Designing a nanobody against a bacterial DUF2200 protein

A glutamate juts from a helix of our target, a bacterial DUF2200 family protein, and the CDR2 loop of a 117-residue nanobody gathers around it. Every structure and binding effect described here is computed, and none has been measured.

The target: MDRNGRIYDTAFADVYPLYVAKAERKGHTRAEVDTVITWLTGYDDARLADHLAARTSFRDFFAAAELNPRASLVTGVICGVRIEELDDELMQQIRRLDKLVDEVARGRAMSKVLREG

The starting nanobody: EVQLVESGGGLVQPGGSLTLSCAASGFTFSEYVMAWYRQAPGKKRELVAYITPLGTTIYMKSVKGRFTISRDNAKNSVYLQMNSLRAEDTAVYYCAAVKDIYSDWYWGQGTLVTVSS

Co-folded model of the target and the binder:
Amino acid sequence: MDRNGRIYDTAFADVYPLYVAKAERKGHTRAEVDTVITWLTGYDDARLADHLAARTSFRDFFAAAELNPRASLVTGVICGVRIEELDDELMQQIRRLDKLVDEVARGRAMSKVLREG
Amino acid sequence: EVQLVESGGGLVQPGGSLTLSCAASGFTFSEYVMAWYRQAPGKKRELVAYITPLGTTIYMKSVKGRFTISRDNAKNSVYLQMNSLRAEDTAVYYCAAVKDIYSDWYWGQGTLVTVSS
Repeated sequence: MDRNGRIYDTAFADVYPLYVAKAERKGHTRAEVDTVITWLTGYDDARLADHLAARTSFRDFFAAAELNPRASLVTGVICGVRIEELDDELMQQIRRLDKLVDEVARGRAMSKVLREG
Repeated sequence: EVQLVESGGGLVQPGGSLTLSCAASGFTFSEYVMAWYRQAPGKKRELVAYITPLGTTIYMKSVKGRFTISRDNAKNSVYLQMNSLRAEDTAVYYCAAVKDIYSDWYWGQGTLVTVSS
């Protein structure tokens, strides 16, 4: 991710294929990427598809989300940044998604990725 | 030096077909997400379709079922077969390549598609 203002106004649909490609490179699937997106945002598959088709910005994508109550358990370092130390809530949500996709790509068990126990 | 060279654009009647091609050089083609974007006058450049290294495709809603993205890794080429063309498909079409979220995007110079009677 680069400068805050630029990513916020970027269509989520422009980044989504890169999440899919990252997971696929490590032998994981689009379905696993969708699982972490829907877990984080509270969207179902239909709402996710609607946002992709409408080219919803990252700002509006997360503004409409009903974040999973366990999203705050997604902590640690991603892209050289410690998630729990970020002041900007929108950037924190974006980095949480980055972290979840990274964990899928690294092959972490989905129950652990979704902070189920 | 990275190069993406589009070809195949032109003037076509509504309902017609065109095939766009993009020849790539200067990078390991098989490792990159390849995409077609388009930009109509006065509009933002928008994703039309992408194809991951493993062949997963995603299309914008307005072109799904009419356009097909494909790649030939042996020829370092990506294609966009456009069928049932409509006036709203008129745009400059750009080939794009990117390896992951944090990498630079590479862009071609574009090829004009005009759908008009």

That glutamate is the target's Glu24. At the start, the binder's Thr52 and Thr56 hydrogen-bond to it and Leu54 leans against it, while nearby Ile58 rests on target Tyr16 and Arg30. In the binder's CDR3, Val98 meets target Leu18, Ile101 nestles against target Val15, Leu18 and Tyr19, and Tyr102 hydrogen-bonds to target Asp98. Each round modifies the incumbent, the best design so far.

The first round tries D104P in CDR3, and by the model's reckoning the variant is a stronger binder. Neither aspartate nor proline keeps a steady hold on the target, so contacts do not explain the gain. Proline restricts the backbone and may help set the loop's shape. Pro104 is carried forward.

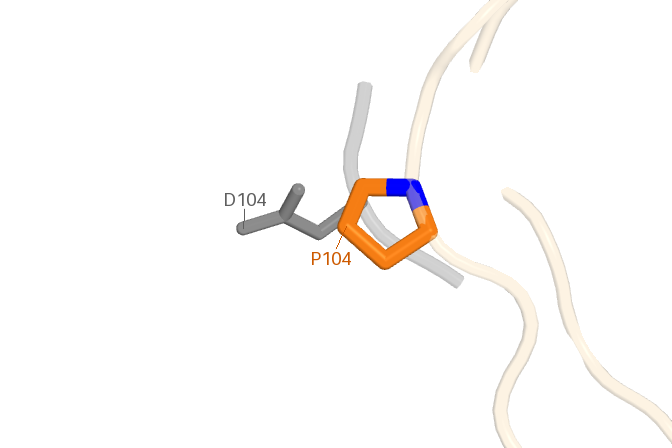
D104P, with no target residue near enough to draw; close-ups show the old side chain gray, the new one orange and target residues blue. Throughout, dashed lines are the polar contacts of just the one model drawn; the discussion ignores those that don't recur across predictions.

Against this target, the Y102T variant is predicted to bind about as well as the incumbent. The binder's Tyr102 hydrogen-bonds to target Arg95 and Asp98, whereas the shorter threonine makes no lasting contact. Those bonds apparently add little overall. The incumbent stays.

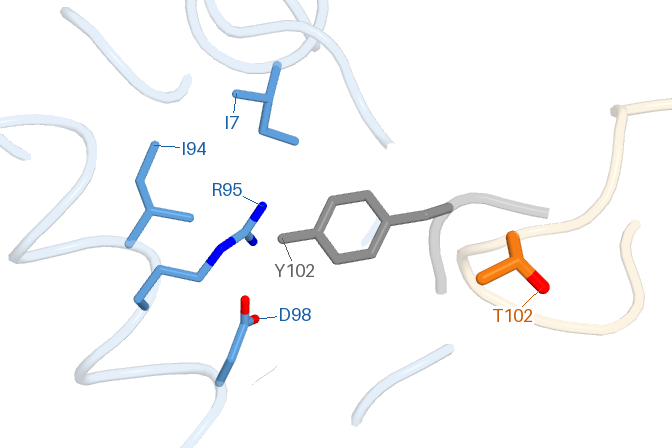
Y102T beside target Ile7, Ile94, Arg95 and Asp98.

The modelled effect of E31D/T52A on binding is detrimental. In CDR1, the binder's residue 31 gives up a faint contact with target Arg25. In CDR2, Ala52 loses threonine's hydrogen bond to target Glu24 and only grazes target Ala21. The missing hydroxyl is the likelier cause, though the substitutions come together. Both are dropped.

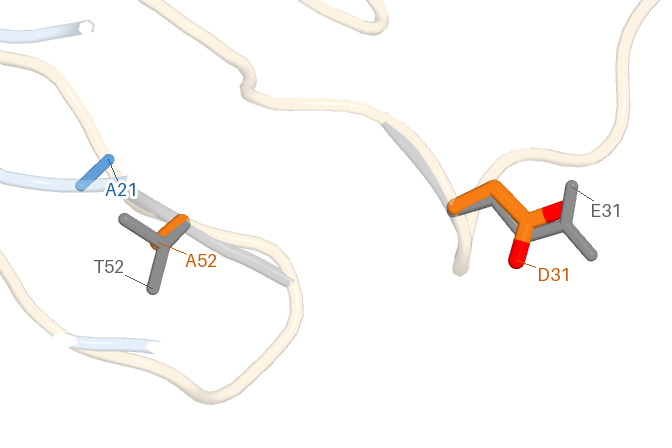
E31D/T52A near target Ala21, with the old binder laid onto the new pose.

For T56I, the computed verdict is weaker binding. Isoleucine cannot make threonine's hydrogen bond to target Glu24 and lies against target Arg30 instead. Other contacts rearrange, including a new hydrogen bond from binder Tyr50 to target Asp14, but seemingly fail to compensate. Thr56 stays.

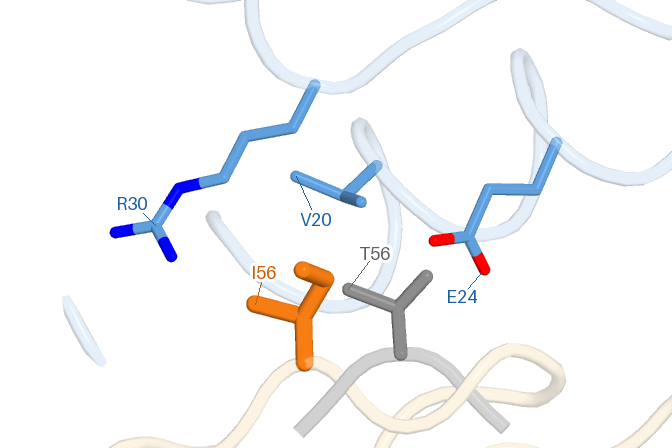
T56I with target Val20, Glu24 and Arg30.

Under Y102Q, predicted affinity hardly moves. Glutamine is capable of hydrogen bonding, yet it does not take over tyrosine's links to target Arg95 and Asp98, and merely brushes target Cys79. Again those links look dispensable, and the incumbent is unchanged.

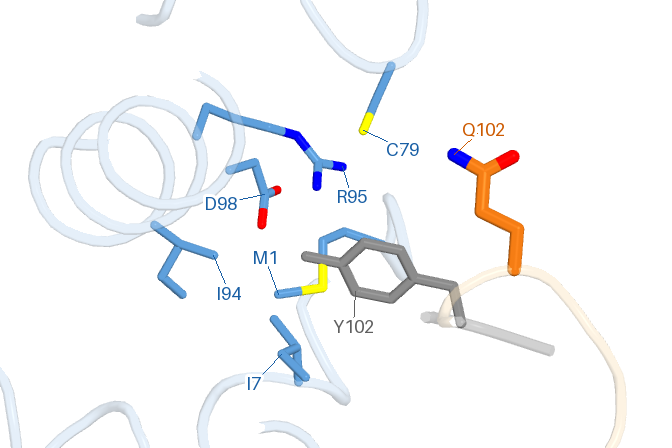
Y102Q among target residues including Cys79, Arg95 and Asp98.

By the model's reckoning, the I58F variant is about as good a binder as the incumbent. The CDR2 side chain trades target Tyr16 for target Arg30 and Leu52, while binder Ile101 loses touch with target Val15. This looks like an even exchange of packing, and it is not kept.

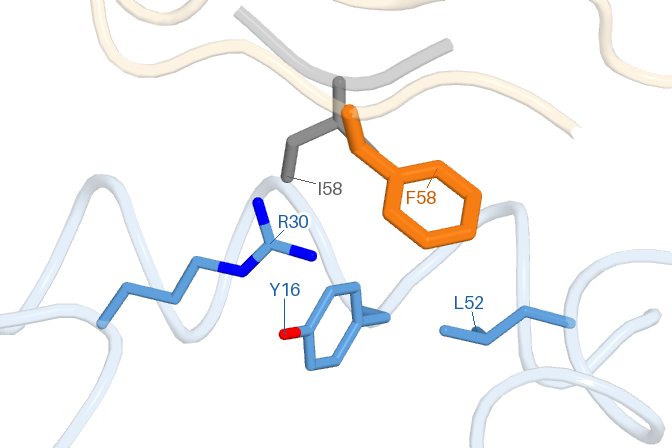
I58F with target Tyr16, Arg30 and Leu52.

Next comes Y102V, which is expected to bind the target about as well as the incumbent. Valine finds no steady partner in place of target Arg95 and Asp98, and binder Thr52 slips off target Ala21. Position 102 seems to tolerate polar and nonpolar side chains alike. Tyrosine remains.

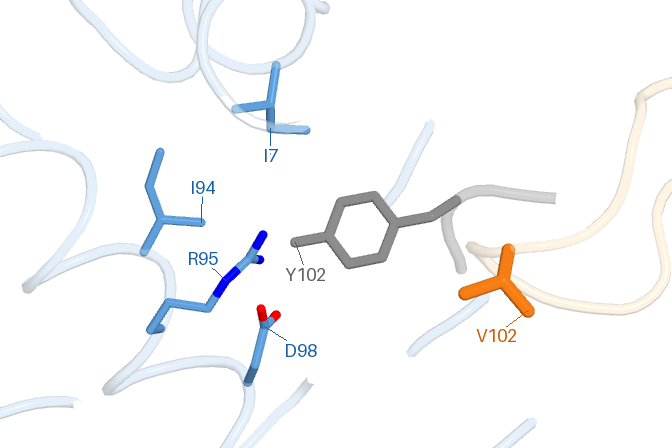
Y102V beside target Ile7, Ile94, Arg95 and Asp98.

The predicted effect of V98Y on binding is favorable. Valine at this CDR3 position touches only target Leu18. Tyrosine keeps that contact and extends to target Asp14, lying against it and hydrogen-bonding to its backbone. The longer reach may explain the gain, but the wider interface also adjusts: the backbone of binder Thr57 bonds to target Arg30, while binder Tyr102 releases target Arg95. Tyr98 joins the incumbent.

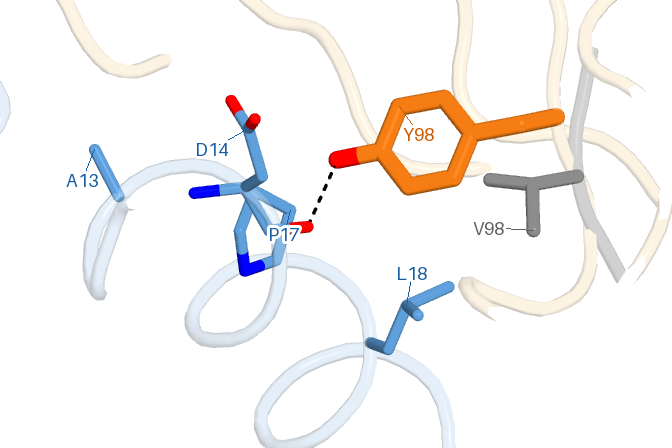
V98Y with target Ala13, Asp14, Pro17 and Leu18.

For I58D/D100E, the model calls binding improved. Where the binder's Ile58 rested on target Tyr16 and Arg30, Asp58 forms a salt bridge with the positively charged arginine. Binder residue 100 only skims target Leu18 before and after. The framework also engages, with binder Tyr37 meeting target Asp14 and binder Glu46 meeting target Arg55. The salt bridge is an appealing explanation, but this round does not isolate it. Both substitutions are kept.

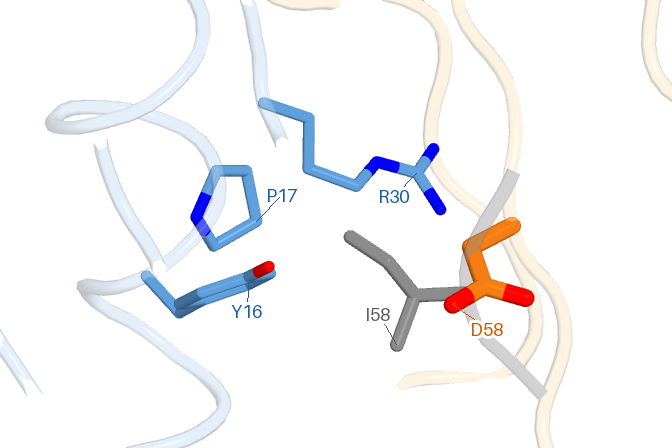
I58D with target Tyr16, Pro17 and Arg30.

Under T56R, predicted affinity falls sharply. Arginine replaces the hydrogen bond to target Glu24 with a salt bridge, which sounds attractive, but it also brings its positive charge close to target Arg30. Repulsion and extra bulk probably outweigh the new pairing. Thr56 stays.

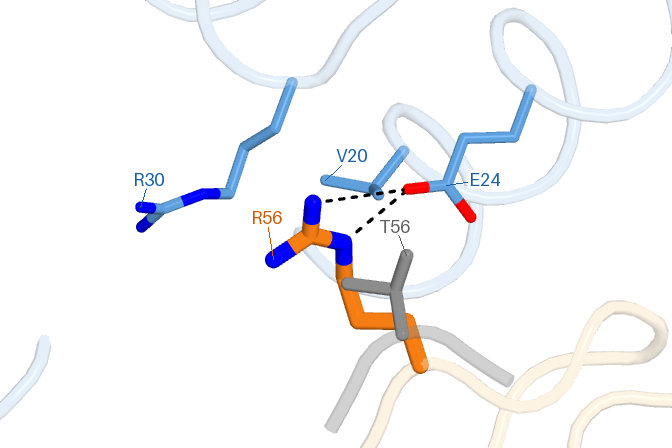
T56R with target Val20, Glu24 and Arg30.

By the model's reckoning, the D58Q variant is a weaker binder than the incumbent. Glutamine still lies against target Arg30 but, being neutral, cannot form the salt bridge. This suggests that aspartate's charge offers something polarity alone does not, and Asp58 is retained.

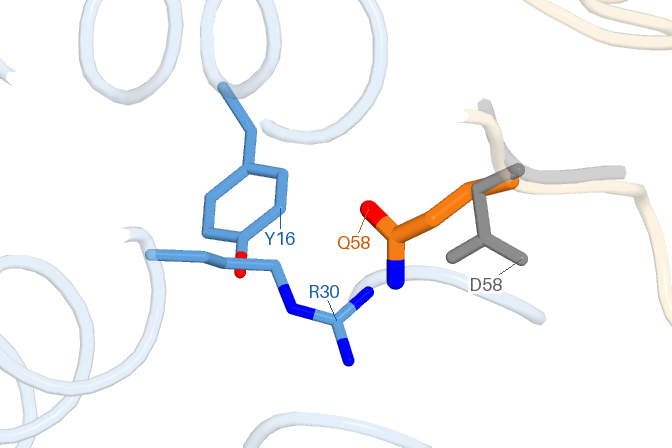
D58Q with target Tyr16 and Arg30.

Against this target, the L54R/T56N variant is predicted to be a worse binder. The binder's Arg54 keeps leucine's contact with target Glu24 and adds a hydrogen bond to its backbone, and Asn56 still hydrogen-bonds to the same glutamate. The contacts offer no clear reason for the decline. The pair is discarded.

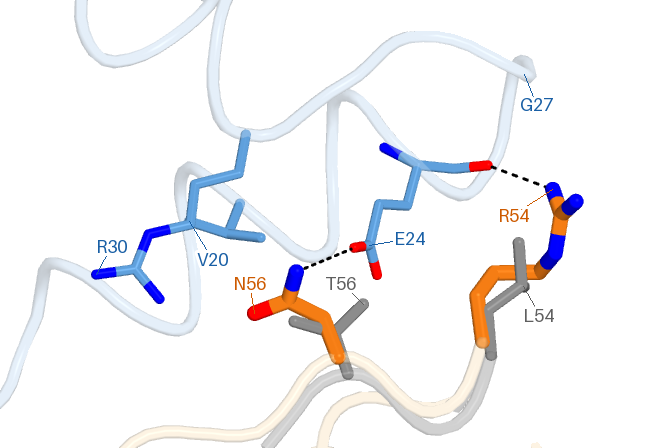
L54R/T56N with target Val20, Glu24, Gly27 and Arg30.

The computed effect of P53L/Y98W on binding is strongly detrimental. In the binder, Pro53 only grazed target Ala21, whereas Leu53 presses on target Arg25; Trp98 keeps tyrosine's contact with target Leu18 and adds target Pro17. Losing proline may loosen CDR2, or tryptophan may be too bulky, but the two cannot be separated here. Neither is kept.

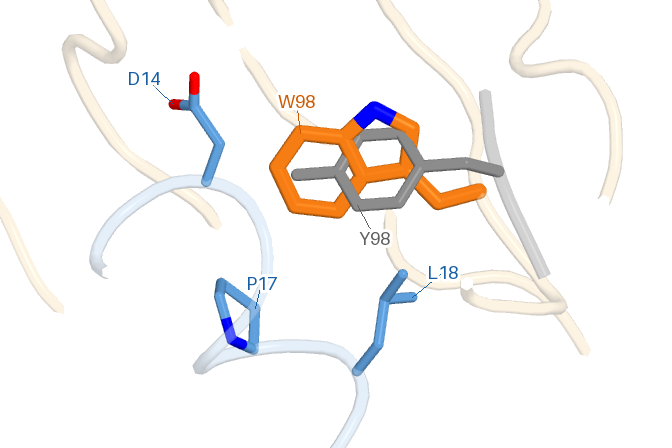
Y98W with target Asp14, Pro17 and Leu18.

For I101V, the model calls binding essentially unchanged. One carbon smaller, valine still covers target Val15 and Leu18 but no longer reaches Tyr19, and binder Trp105 comes away from target Leu18. This hydrophobic patch seems to accept a small trim. Ile101 stays.

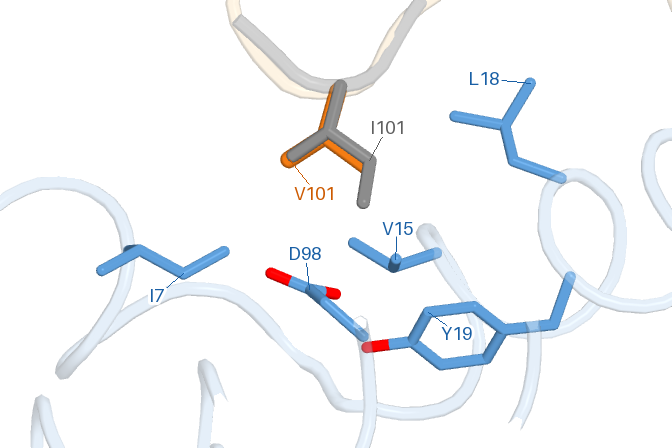
I101V among target residues including Val15, Leu18 and Tyr19.

Under D58I/Y98V, predicted affinity stays about level, a surprise given that both substitutions undo changes adopted earlier. The binder's Ile58 swaps the salt bridge for packing against target Tyr16 and Arg30, and Val98 holds on to target Leu18. The pose also shifts, bringing binder Tyr37 to target Arg55 and binder Tyr50 to the backbone of target Ala13. That new seating may compensate, which would make the value of Asp58 and Tyr98 depend on context. The incumbent keeps both.

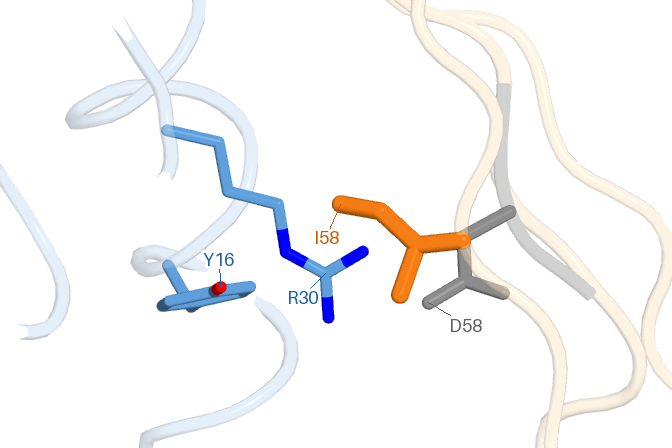
D58I with target Tyr16 and Arg30.

By the model's reckoning, the T56V/K99R variant is a far weaker binder. Valine has threonine's shape without its hydroxyl, so it touches target Glu24 but cannot hydrogen-bond to it. In CDR3, Lys99 lightly brushed target Leu18, while Arg99 sits near the like charge of target Arg25. Either change could hurt, and both are dropped.

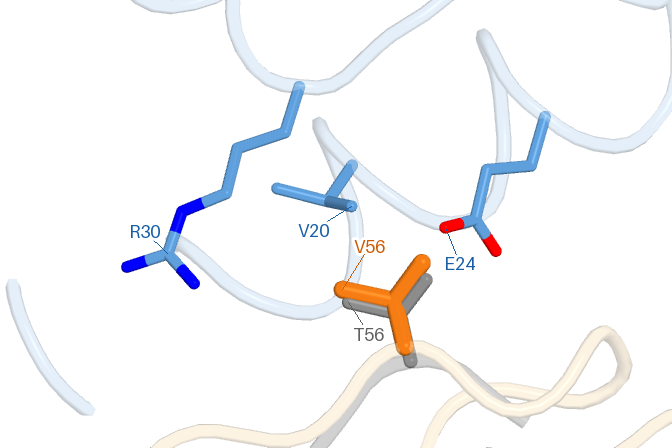
T56V with target Val20, Glu24 and Arg30.

The D58W variant is expected to bind the target far less well than the incumbent. Tryptophan abandons the salt bridge with target Arg30 and lies on target Leu52 and Ala53. The binder's Glu46 and Trp105 also lose contacts, hinting that the large ring disturbs the wider fit. Asp58 stays.

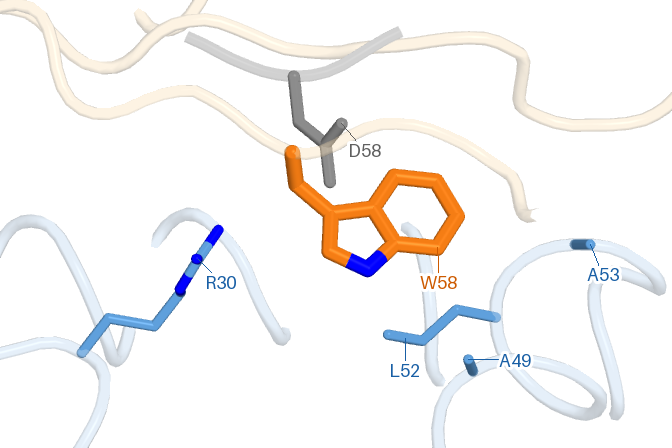
D58W with target Arg30, Ala49, Leu52 and Ala53.

The modelled effect of L54R/S103G on binding is favorable. Like leucine, the binder's Arg54 rests on target Glu24, but it also lies along target Arg25 and hydrogen-bonds to its backbone. In CDR3, Gly103 just reaches target Arg3, where serine had no steady contact. Neither substitution can claim the gain alone, although the result casts suspicion on Asn56 in the earlier pairing with Arg54. Both are kept.

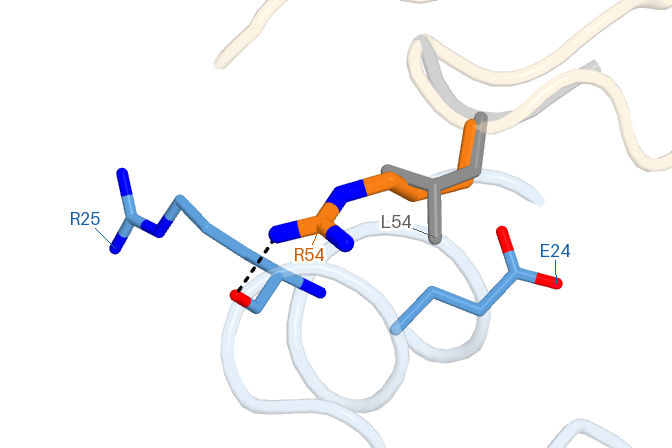
L54R with target Glu24 and Arg25.

The best design overall carries L54R/I58D/V98Y/D100E/S103G/D104P. It is predicted to bind far better than the starting nanobody, and its interface is modelled with confidence.

The final nanobody: EVQLVESGGGLVQPGGSLTLSCAASGFTFSEYVMAWYRQAPGKKRELVAYITPRGTTDYMKSVKGRFTISRDNAKNSVYLQMNSLRAEDTAVYYCAAYKEIYGPWYWGQGTLVTVSS

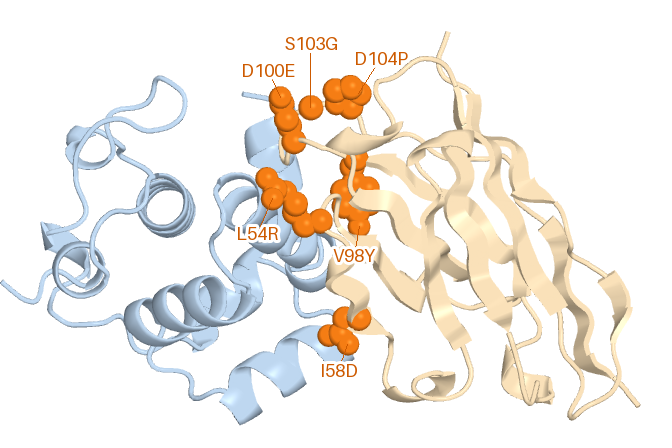
The final complex, with the target pale blue, the binder pale orange and side chains that differ from the start as orange spheres.

The predictions favor a binder that meets target Glu24 with small hydroxyl side chains, here Thr52 and Thr56. The evidence is firmest at binder position 56, where every replacement fares worse, alone or paired. Target Arg30 is well served by aspartate at binder position 58, although isoleucine works in a shifted pose alongside Val98. Arginine at binder position 54, reaching the backbone of target Arg25, is favored in company with Gly103.

In CDR3, the predictions favor hydrophobic cover for target Val15 and Leu18, supplied by the binder's Tyr98, Trp105 and an isoleucine or valine at 101. Proline at binder position 104 helps without steady contact, while position 102 accepts every replacement tried. They argue against glutamine or tryptophan at binder position 58, arginine at 56 beside target Arg30, and the pairs P53L/Y98W and T56V/K99R. On this surface, where acidic and basic residues sit close together, a new charge is best judged against its neighbors as well as its partner.